# A minibinder against a Rhodoferax pyridoxamine 5'-phosphate oxidase family protein

Target sequence: MADHPTYLDVLRNLLLLEKVATLATTDREGHLQVSMVPFAMDSHAGDMIVHVSTLASHTTNLQSHSVAAVLVMQADQLNTNVHALPRVSIQVESRFVERHTALYELTKSLYLAKFADMAFMTEFADFSFVRLTPHTVRLVSGFGAAKTLQLEQWQQAMAQAC

Starting binder, 66 residues: RLRRILAQVVAQLDPEKARIFLKRARAIYEHIAKKDPGASPEEIDEALIRFLQEMFPELFDNIPLR

Predicted complex (target, then binder):
Amino acid sequence: MADHPTYLDVLRNLLLLEKVATLATTDREGHLQVSMVPFAMDSHAGDMIVHVSTLASHTTNLQSHSVAAVLVMQADQLNTNVHALPRVSIQVESRFVERHTALYELTKSLYLAKFADMAFMTEFADFSFVRLTPHTVRLVSGFGAAKTLQLEQWQQAMAQAC
Amino acid sequence: RLRRILAQVVAQLDPEKARIFLKRARAIYEHIAKKDPGASPEEIDEALIRFLQEMFPELFDNIPLR
Repeated sequence: MADHPTYLDVLRNLLLLEKVATLATTDREGHLQVSMVPFAMDSHAGDMIVHVSTLASHTTNLQSHSVAAVLVMQADQLNTNVHALPRVSIQVESRFVERHTALYELTKSLYLAKFADMAFMTEFADFSFVRLTPHTVRLVSGFGAAKTLQLEQWQQAMAQAC
Repeated sequence: RLRRILAQVVAQLDPEKARIFLKRARAIYEHIAKKDPGASPEEIDEALIRFLQEMFPELFDNIPLR
């Protein structure tokens, strides 16, 4: 029997099974922008991975201000106690991954493991991989089960991957 | 209707982003056509419009699609 807390299972399922995240970025004028992005995980590093084009405002925003926030929420939206919906809010620091590096190839392979159909888009120069490194993690794993996690707990949830 | 929609998107973009958008639209068109060689031109056009809207929804905020 696994001996880790069930809230880590909820976190792991949010990060590995959900395909989209809400991304909050800040433009150059300080205005908040919210968008939805597909995301993958580097379970070893604990980073979230997104693939974004300069045609989208969230990309330009991240280029000018690397601090962002992410929400991943379970997709069950109907007839549920809304305060019990599993979700995680994450303050992140973003960094663009340099092309022609080993890190780029690893990031690309992890993203495409989840989104194989998007492989052709990795050839487009306007698209970049961005790694989102968590700073502050707030998990709601169920009703009355809100918790601020230490980064060690974030890593522990990811370590039970495969 | 594809030509009208692309022209309207381009008209809202600075020249550099317009070039990127058109290059991207062409590449996606070719990708769709390659994956479904039996598709009619109209089917490919509609798939391209849908793909661009889903990927870059902000570019279509002010574009009538009918």

The target was a pyridoxamine 5'-phosphate oxidase family protein from an unclassified Rhodoferax. Two stretches of its chain formed the site. One, from S53 to S57, presented the loop residue L55 among small, mostly polar neighbours. The other supplied hydrophobic F120, M121, F124 and F127, together with A125 and acidic D126.

In the starting binder, helix 2 met the target through I20, F21, R24, A27, I28 and H31, helix 3 through F51 and M55, and the following loop through F56 and E58. All structures and binding effects were computed by a model, and none was measured. Each trial was made from, and compared with, the best design so far, called the baseline.

Trial 1. The I20→V variant was predicted to bind about as well as the baseline and was not kept. Valine, one carbon smaller, lay against target L55 and D126 as isoleucine had, which suggested that this helix 2 position could spare a little bulk.

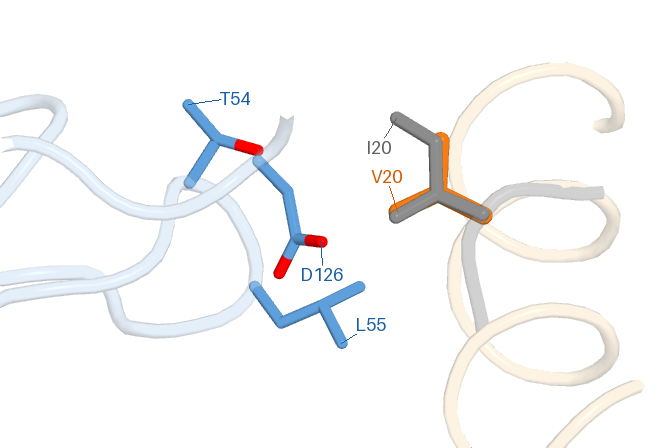
Binder I20→V, with the old side chain in gray, the new one in orange and target T54, L55 and D126 in blue. Dashes in these pictures mark polar contacts in a single prediction; the text follows the consensus of the predictions, so the two can differ.

Trial 2. Introduced into the baseline, F56→Y and E58→G impaired predicted binding. In the binder's loop, tyrosine kept the contacts with target S53 and L55 but lost F127, while glycine gave up glutamate's hydrogen bonds to target S57, including one to its backbone. Packing shifted elsewhere too: binder I20, I28 and F51 lost contacts, while K17 and P57 gained some. Neither substitution could be blamed alone.

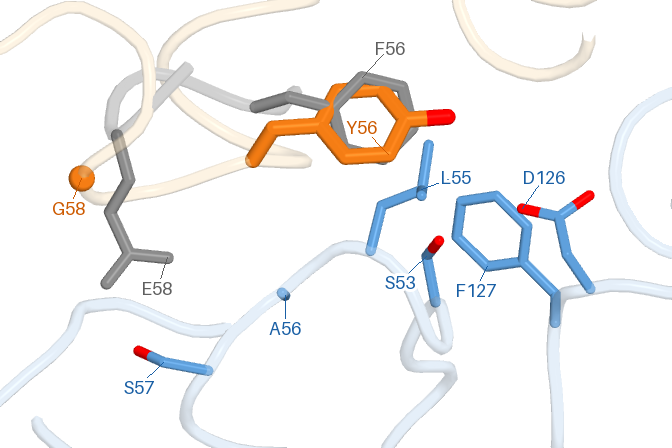
F56→Y and E58→G near target S53, L55, S57 and F127.

Trial 3. F51→Y with E58→M gave what was expected to be a worse binder. F51, in helix 3, had rested against target F120 and M121, and E58 had hydrogen-bonded to target S57. The variant could not be placed reliably, so its contacts were unknown. A hydroxyl in a nonpolar patch and the loss of a carboxylate were both plausible costs.

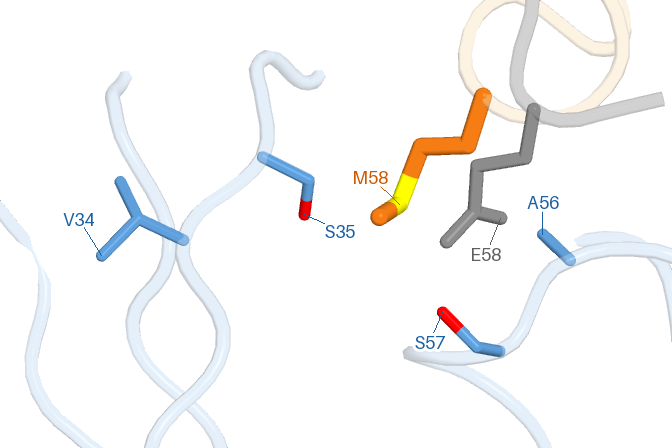
E58→M near target V34, S35, A56 and S57.

Trial 4. When it came to F21→N and E58→K, predicted binding became far worse. A small amide replaced the helix 2 ring that had lain against target L55, and a positive side chain replaced the hydrogen-bond acceptor facing target S57. Either could have been damaging, but no dependable bound structure emerged to show how.

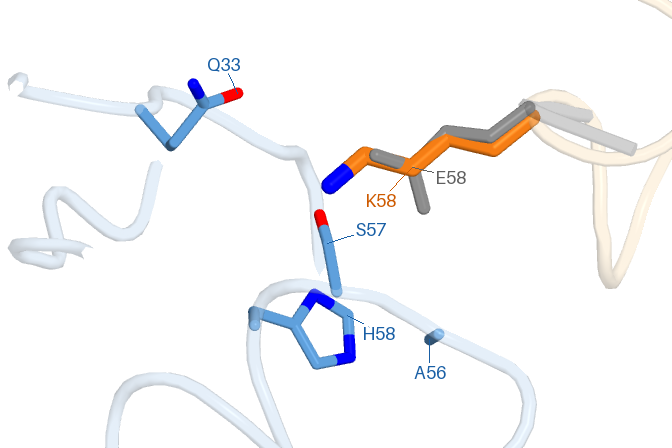
E58→K, with the variant laid onto the earlier design's pose, near target Q33, A56, S57 and H58.

Trial 5. The verdict on F21→Y was reduced binding in the model. Tyrosine touched target L55 as phenylalanine had, so the contacts did not explain the loss. The added hydroxyl may have been poorly accommodated, since burying a polar group without a partner is costly.

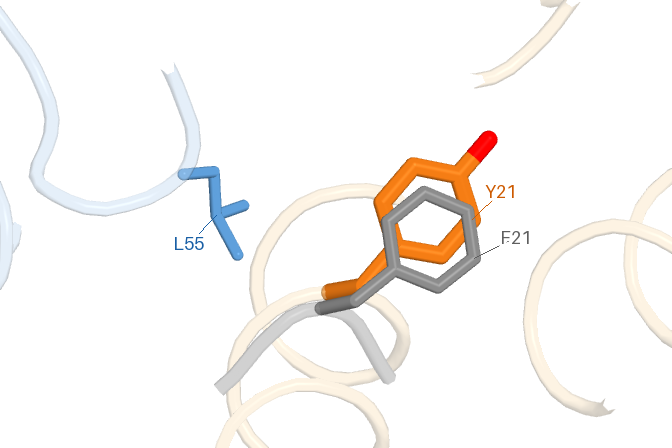
F21→Y beside target L55.

Trial 6. The F21→P variant was predicted to bind far worse. The ring that had met target L55 was gone, and the binder's position became uncertain. Proline also lacks the backbone amide hydrogen used in a helix, and may have distorted helix 2.

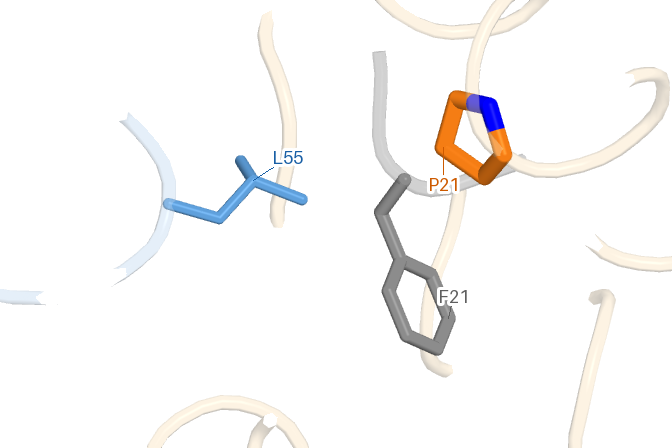
F21→P beside target L55.

Trial 7. Swapped into the baseline, I20→L and L59→H strengthened predicted binding, and both were carried forward. L20 retained isoleucine's contacts with target L55 and D126. In the loop, L59 had only grazed target L55, whereas histidine hydrogen-bonded to its backbone. Binder R24 also gained contact with target L55, while F56 lost target F127. The new hydrogen bond was an attractive explanation, although neither substitution was tried alone.

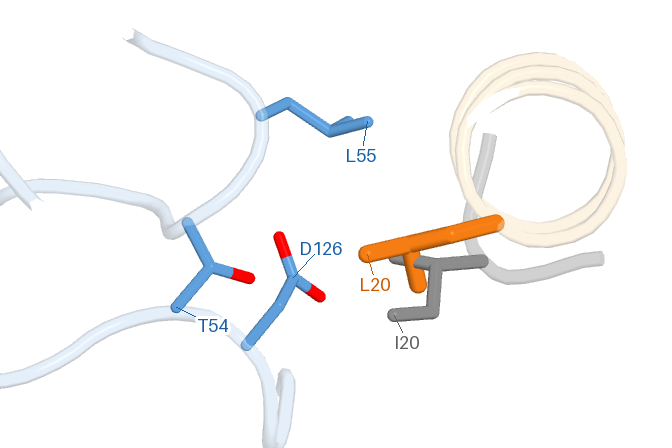
I20→L near target T54, L55 and D126.

Trial 8. I28→L with E58→N yielded a far worse binder by prediction. Residue 28, in helix 2, exchanged target F124 for F120. Asparagine, shorter than glutamate and uncharged, lost the hydrogen bonds to target S57 and merely brushed target S35. Binder F56 regained target F127, but R24 lost target L55. Both the altered packing and the missing bonds may have contributed.

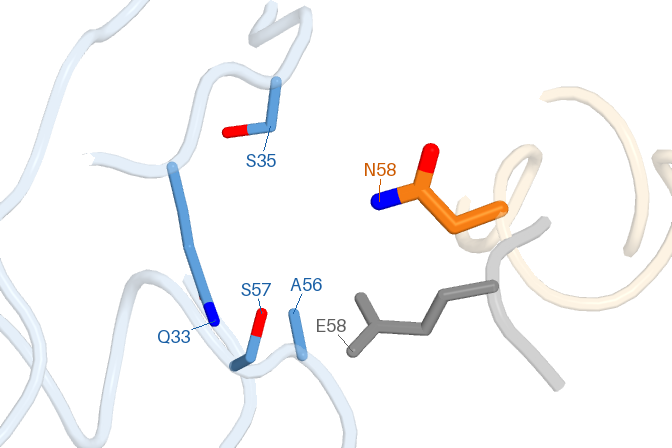
E58→N near target Q33, S35, A56 and S57.

Trial 9. With K35→Q and F56→L, modelled binding stayed about where it was, and the baseline stood. Position 35, in helix 2, had no lasting target contact in either form. Leucine at 56 kept target L55 and traded S53 for A56, while binder M55 lost target M121. An aromatic ring therefore seemed dispensable at 56.

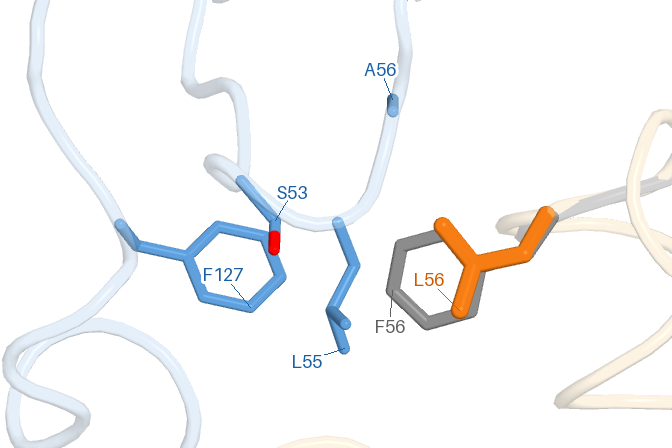
F56→L near target S53, L55, A56 and F127.

Trial 10. The computed verdict on F56→Y and E58→L was greatly reduced binding. Tyrosine kept target L55 but lost S53, and leucine, whose side chain cannot hydrogen-bond, scarcely reached target S57. Binder I28 moved from target F124 to F120, and R24 lost target L55. A new salt bridge between binder K35 and target D117 evidently did not compensate.

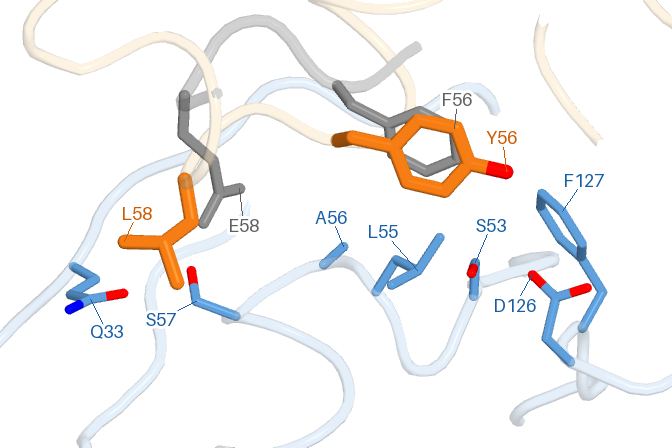
F56→Y and E58→L near target S53, L55, S57 and F127.

Trial 11. The A27→G variant was predicted to bind better and became the baseline. Alanine, in helix 2, had packed against target F124, which glycine hardly touched. Diminished contact did not explain the gain, and glycine usually destabilizes a helix. Removing the methyl group perhaps let the helix sit more comfortably against the target's ring.

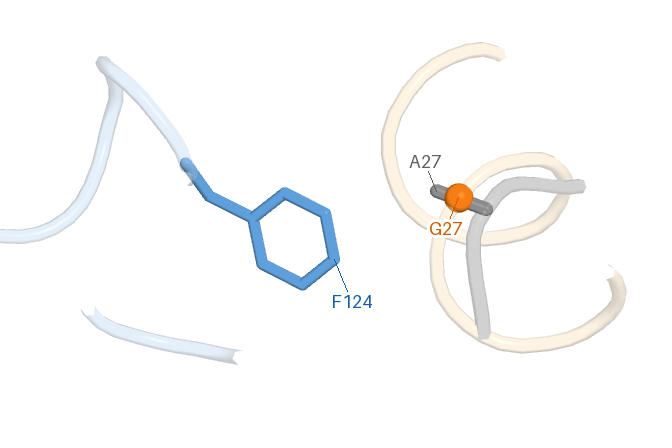
A27→G beside target F124.

Trial 12. Placed in the baseline, M55→L and P64→D improved predicted binding, and both were retained. The binder's new leucine in helix 3 met target M121 and F127 as methionine had, while position 64 made no persistent contact before or after. Leucine may have filled the same space with less flexibility to lose, but the contacts did not reveal which substitution helped.

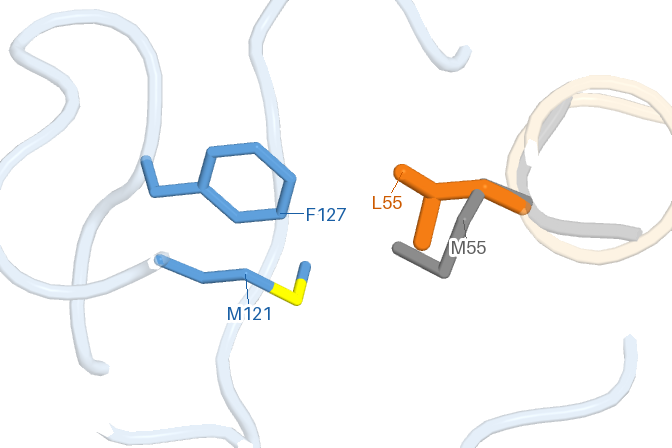
Binder M55→L near target M121 and F127.

Trial 13. Y29→R with I44→V was a neutral change in the model and was not adopted. These positions, in helices 2 and 3 respectively, did not steadily engage the target in either form, which probably explained the tolerance.

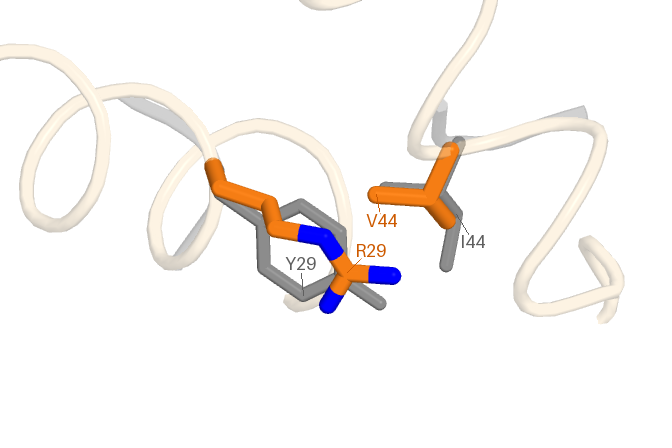
Y29→R and I44→V, with no target residue near enough to draw.

Trial 14. As for D14→P and I63→V, predicted binding remained about the same, and neither was kept. Both loop positions lacked stable target contacts before and after. Binder R24 picked up a contact with target F127, without apparent benefit.

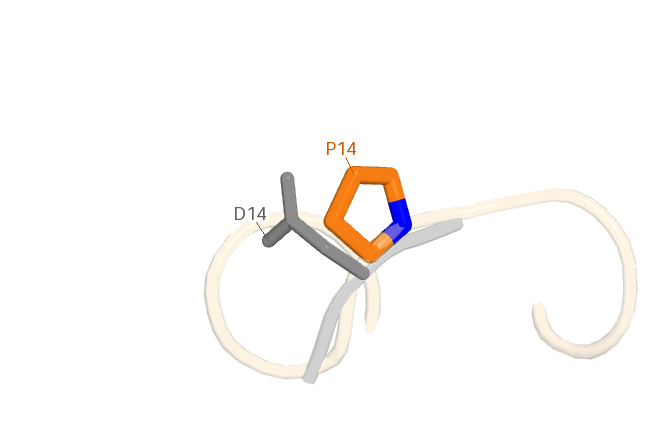
D14→P, with no target residue within drawing range.

Trial 15. The verdict on N62→G was essentially unchanged predicted binding, so the baseline remained. Neither residue held a contact with the target, and the loop appeared indifferent to losing the amide side chain.

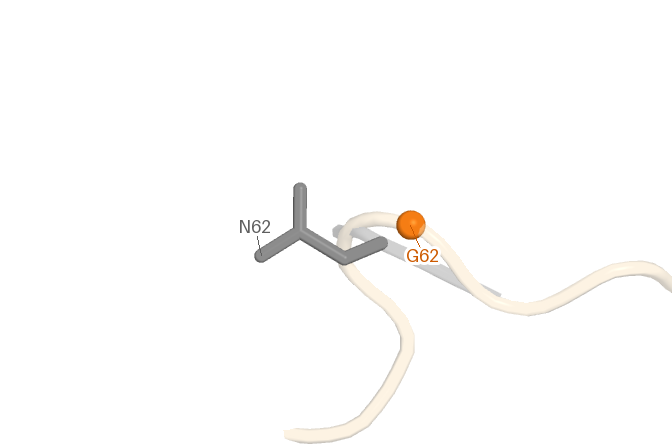
N62→G, with no target residue close enough to appear.

Trial 16. The variant carrying F21→V and R24→I was predicted to bind far worse. Valine still touched target L55. Arginine had lain against target L55, F124 and D126 and formed a salt bridge with D126, whereas isoleucine kept only F124. Binder I28 also lost target F124, while K17 gained target L55. The broken salt bridge was a likely cause, but position 21 had already proved sensitive and could have shared the blame.

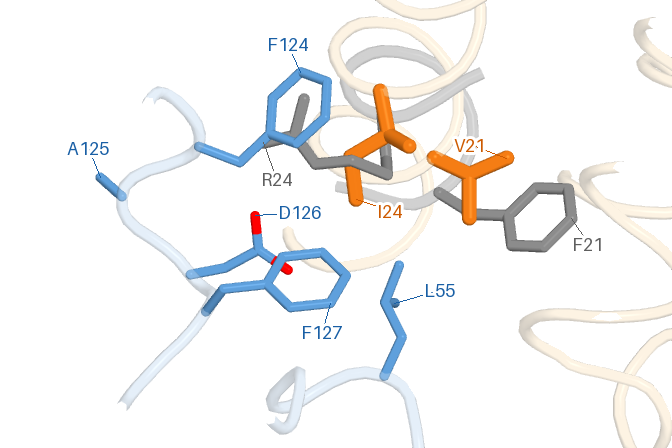
F21→V and R24→I near target L55, F124, D126 and F127.

Trial 17. Introduced together, Y29→R and D64→N did not appreciably alter predicted binding and were set aside. Neither position had a regular partner on the target, before or after. The result suggested that the negative charge acquired at 64 in trial 12 was not essential.

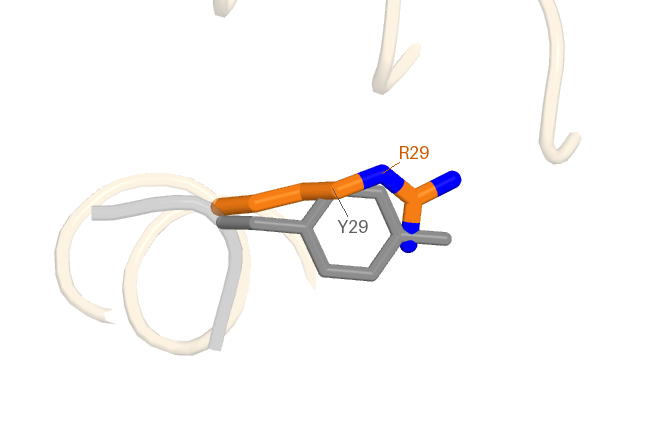
Y29→R, with no target residue near enough to show.

Trial 18. L20→I with E58→Q produced what was expected to be a worse binder. Position 20 kept its contacts with target L55 and D126. Glutamine hydrogen-bonded to the backbone of target L55, but lost glutamate's hydrogen bonds and packing with target S57. Because glutamine and glutamate are similar in size, this hinted at a need for the carboxylate, though the reversion at 20 may also have mattered.

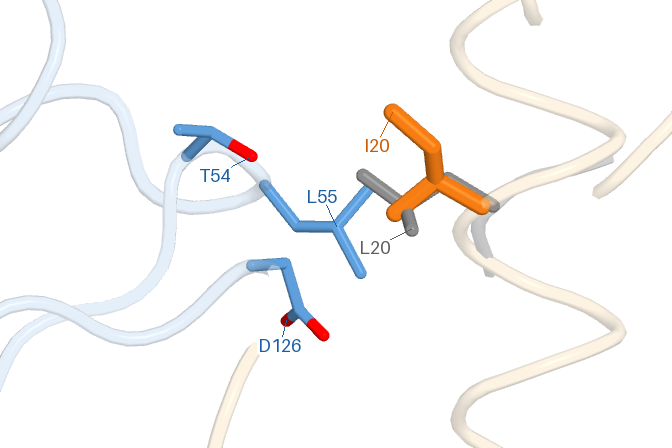
L20→I near target T54, L55 and D126.

Trial 19. The verdict on binder L55→A and F56→L was sharply reduced binding in the model. Alanine lost the contacts with target M121 and F127, while leucine at 56 again kept target L55 and traded S53 for A56. Since F56→L had been tolerated in trial 9, albeit in another background, the shortened side chain at 55 was the likelier cause.

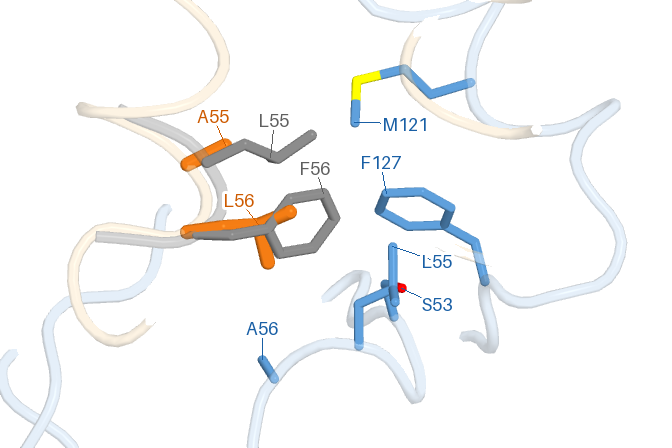
Binder L55→A and F56→L near target S53, L55, A56, M121 and F127.

The best design overall was the baseline reached in trial 12. It carried I20→L, A27→G, M55→L, L59→H and P64→D, had a confidently modelled interface, and was predicted to bind far better than the starting binder.

Final sequence: RLRRILAQVVAQLDPEKARLFLKRARGIYEHIAKKDPGASPEEIDEALIRFLQELFPEHFDNIDLR

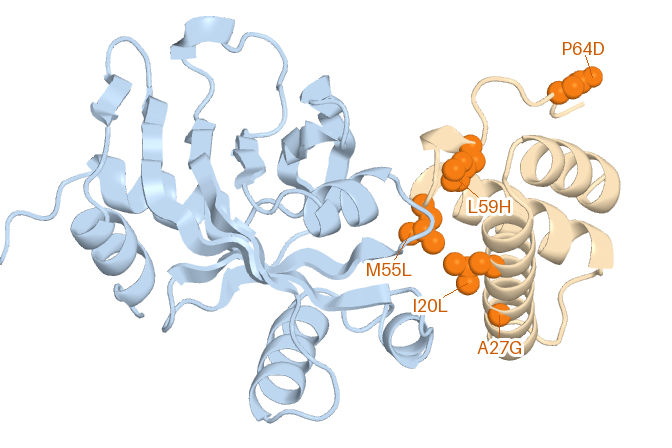
The whole final complex, with the target in pale blue, the binder in pale orange and side chains that differ from the start as orange spheres.

Against this target, the predictions favored broad hydrophobic coverage supported by a few polar anchors. Binder L20, F21 and F56 gathered around target L55, with valine tolerated in place of the original isoleucine at 20 and leucine tolerated at 56. Binder I28, H31, F51 and L55 covered the target's F120, M121, F124 and F127, and glycine was preferred to alanine at 27. The anchors were arginine at 24, paired with target D126; glutamate at 58, hydrogen-bonded to target S57; and histidine at 59, hydrogen-bonded to the backbone of target L55.

The predictions argued most directly against replacing binder F21, even with tyrosine. Every variant lacking E58 also fared worse, as did those that lost arginine at 24 or shrank position 55 to alanine, although each carried a second substitution. Trials confined to positions without target contacts brought no predicted gain.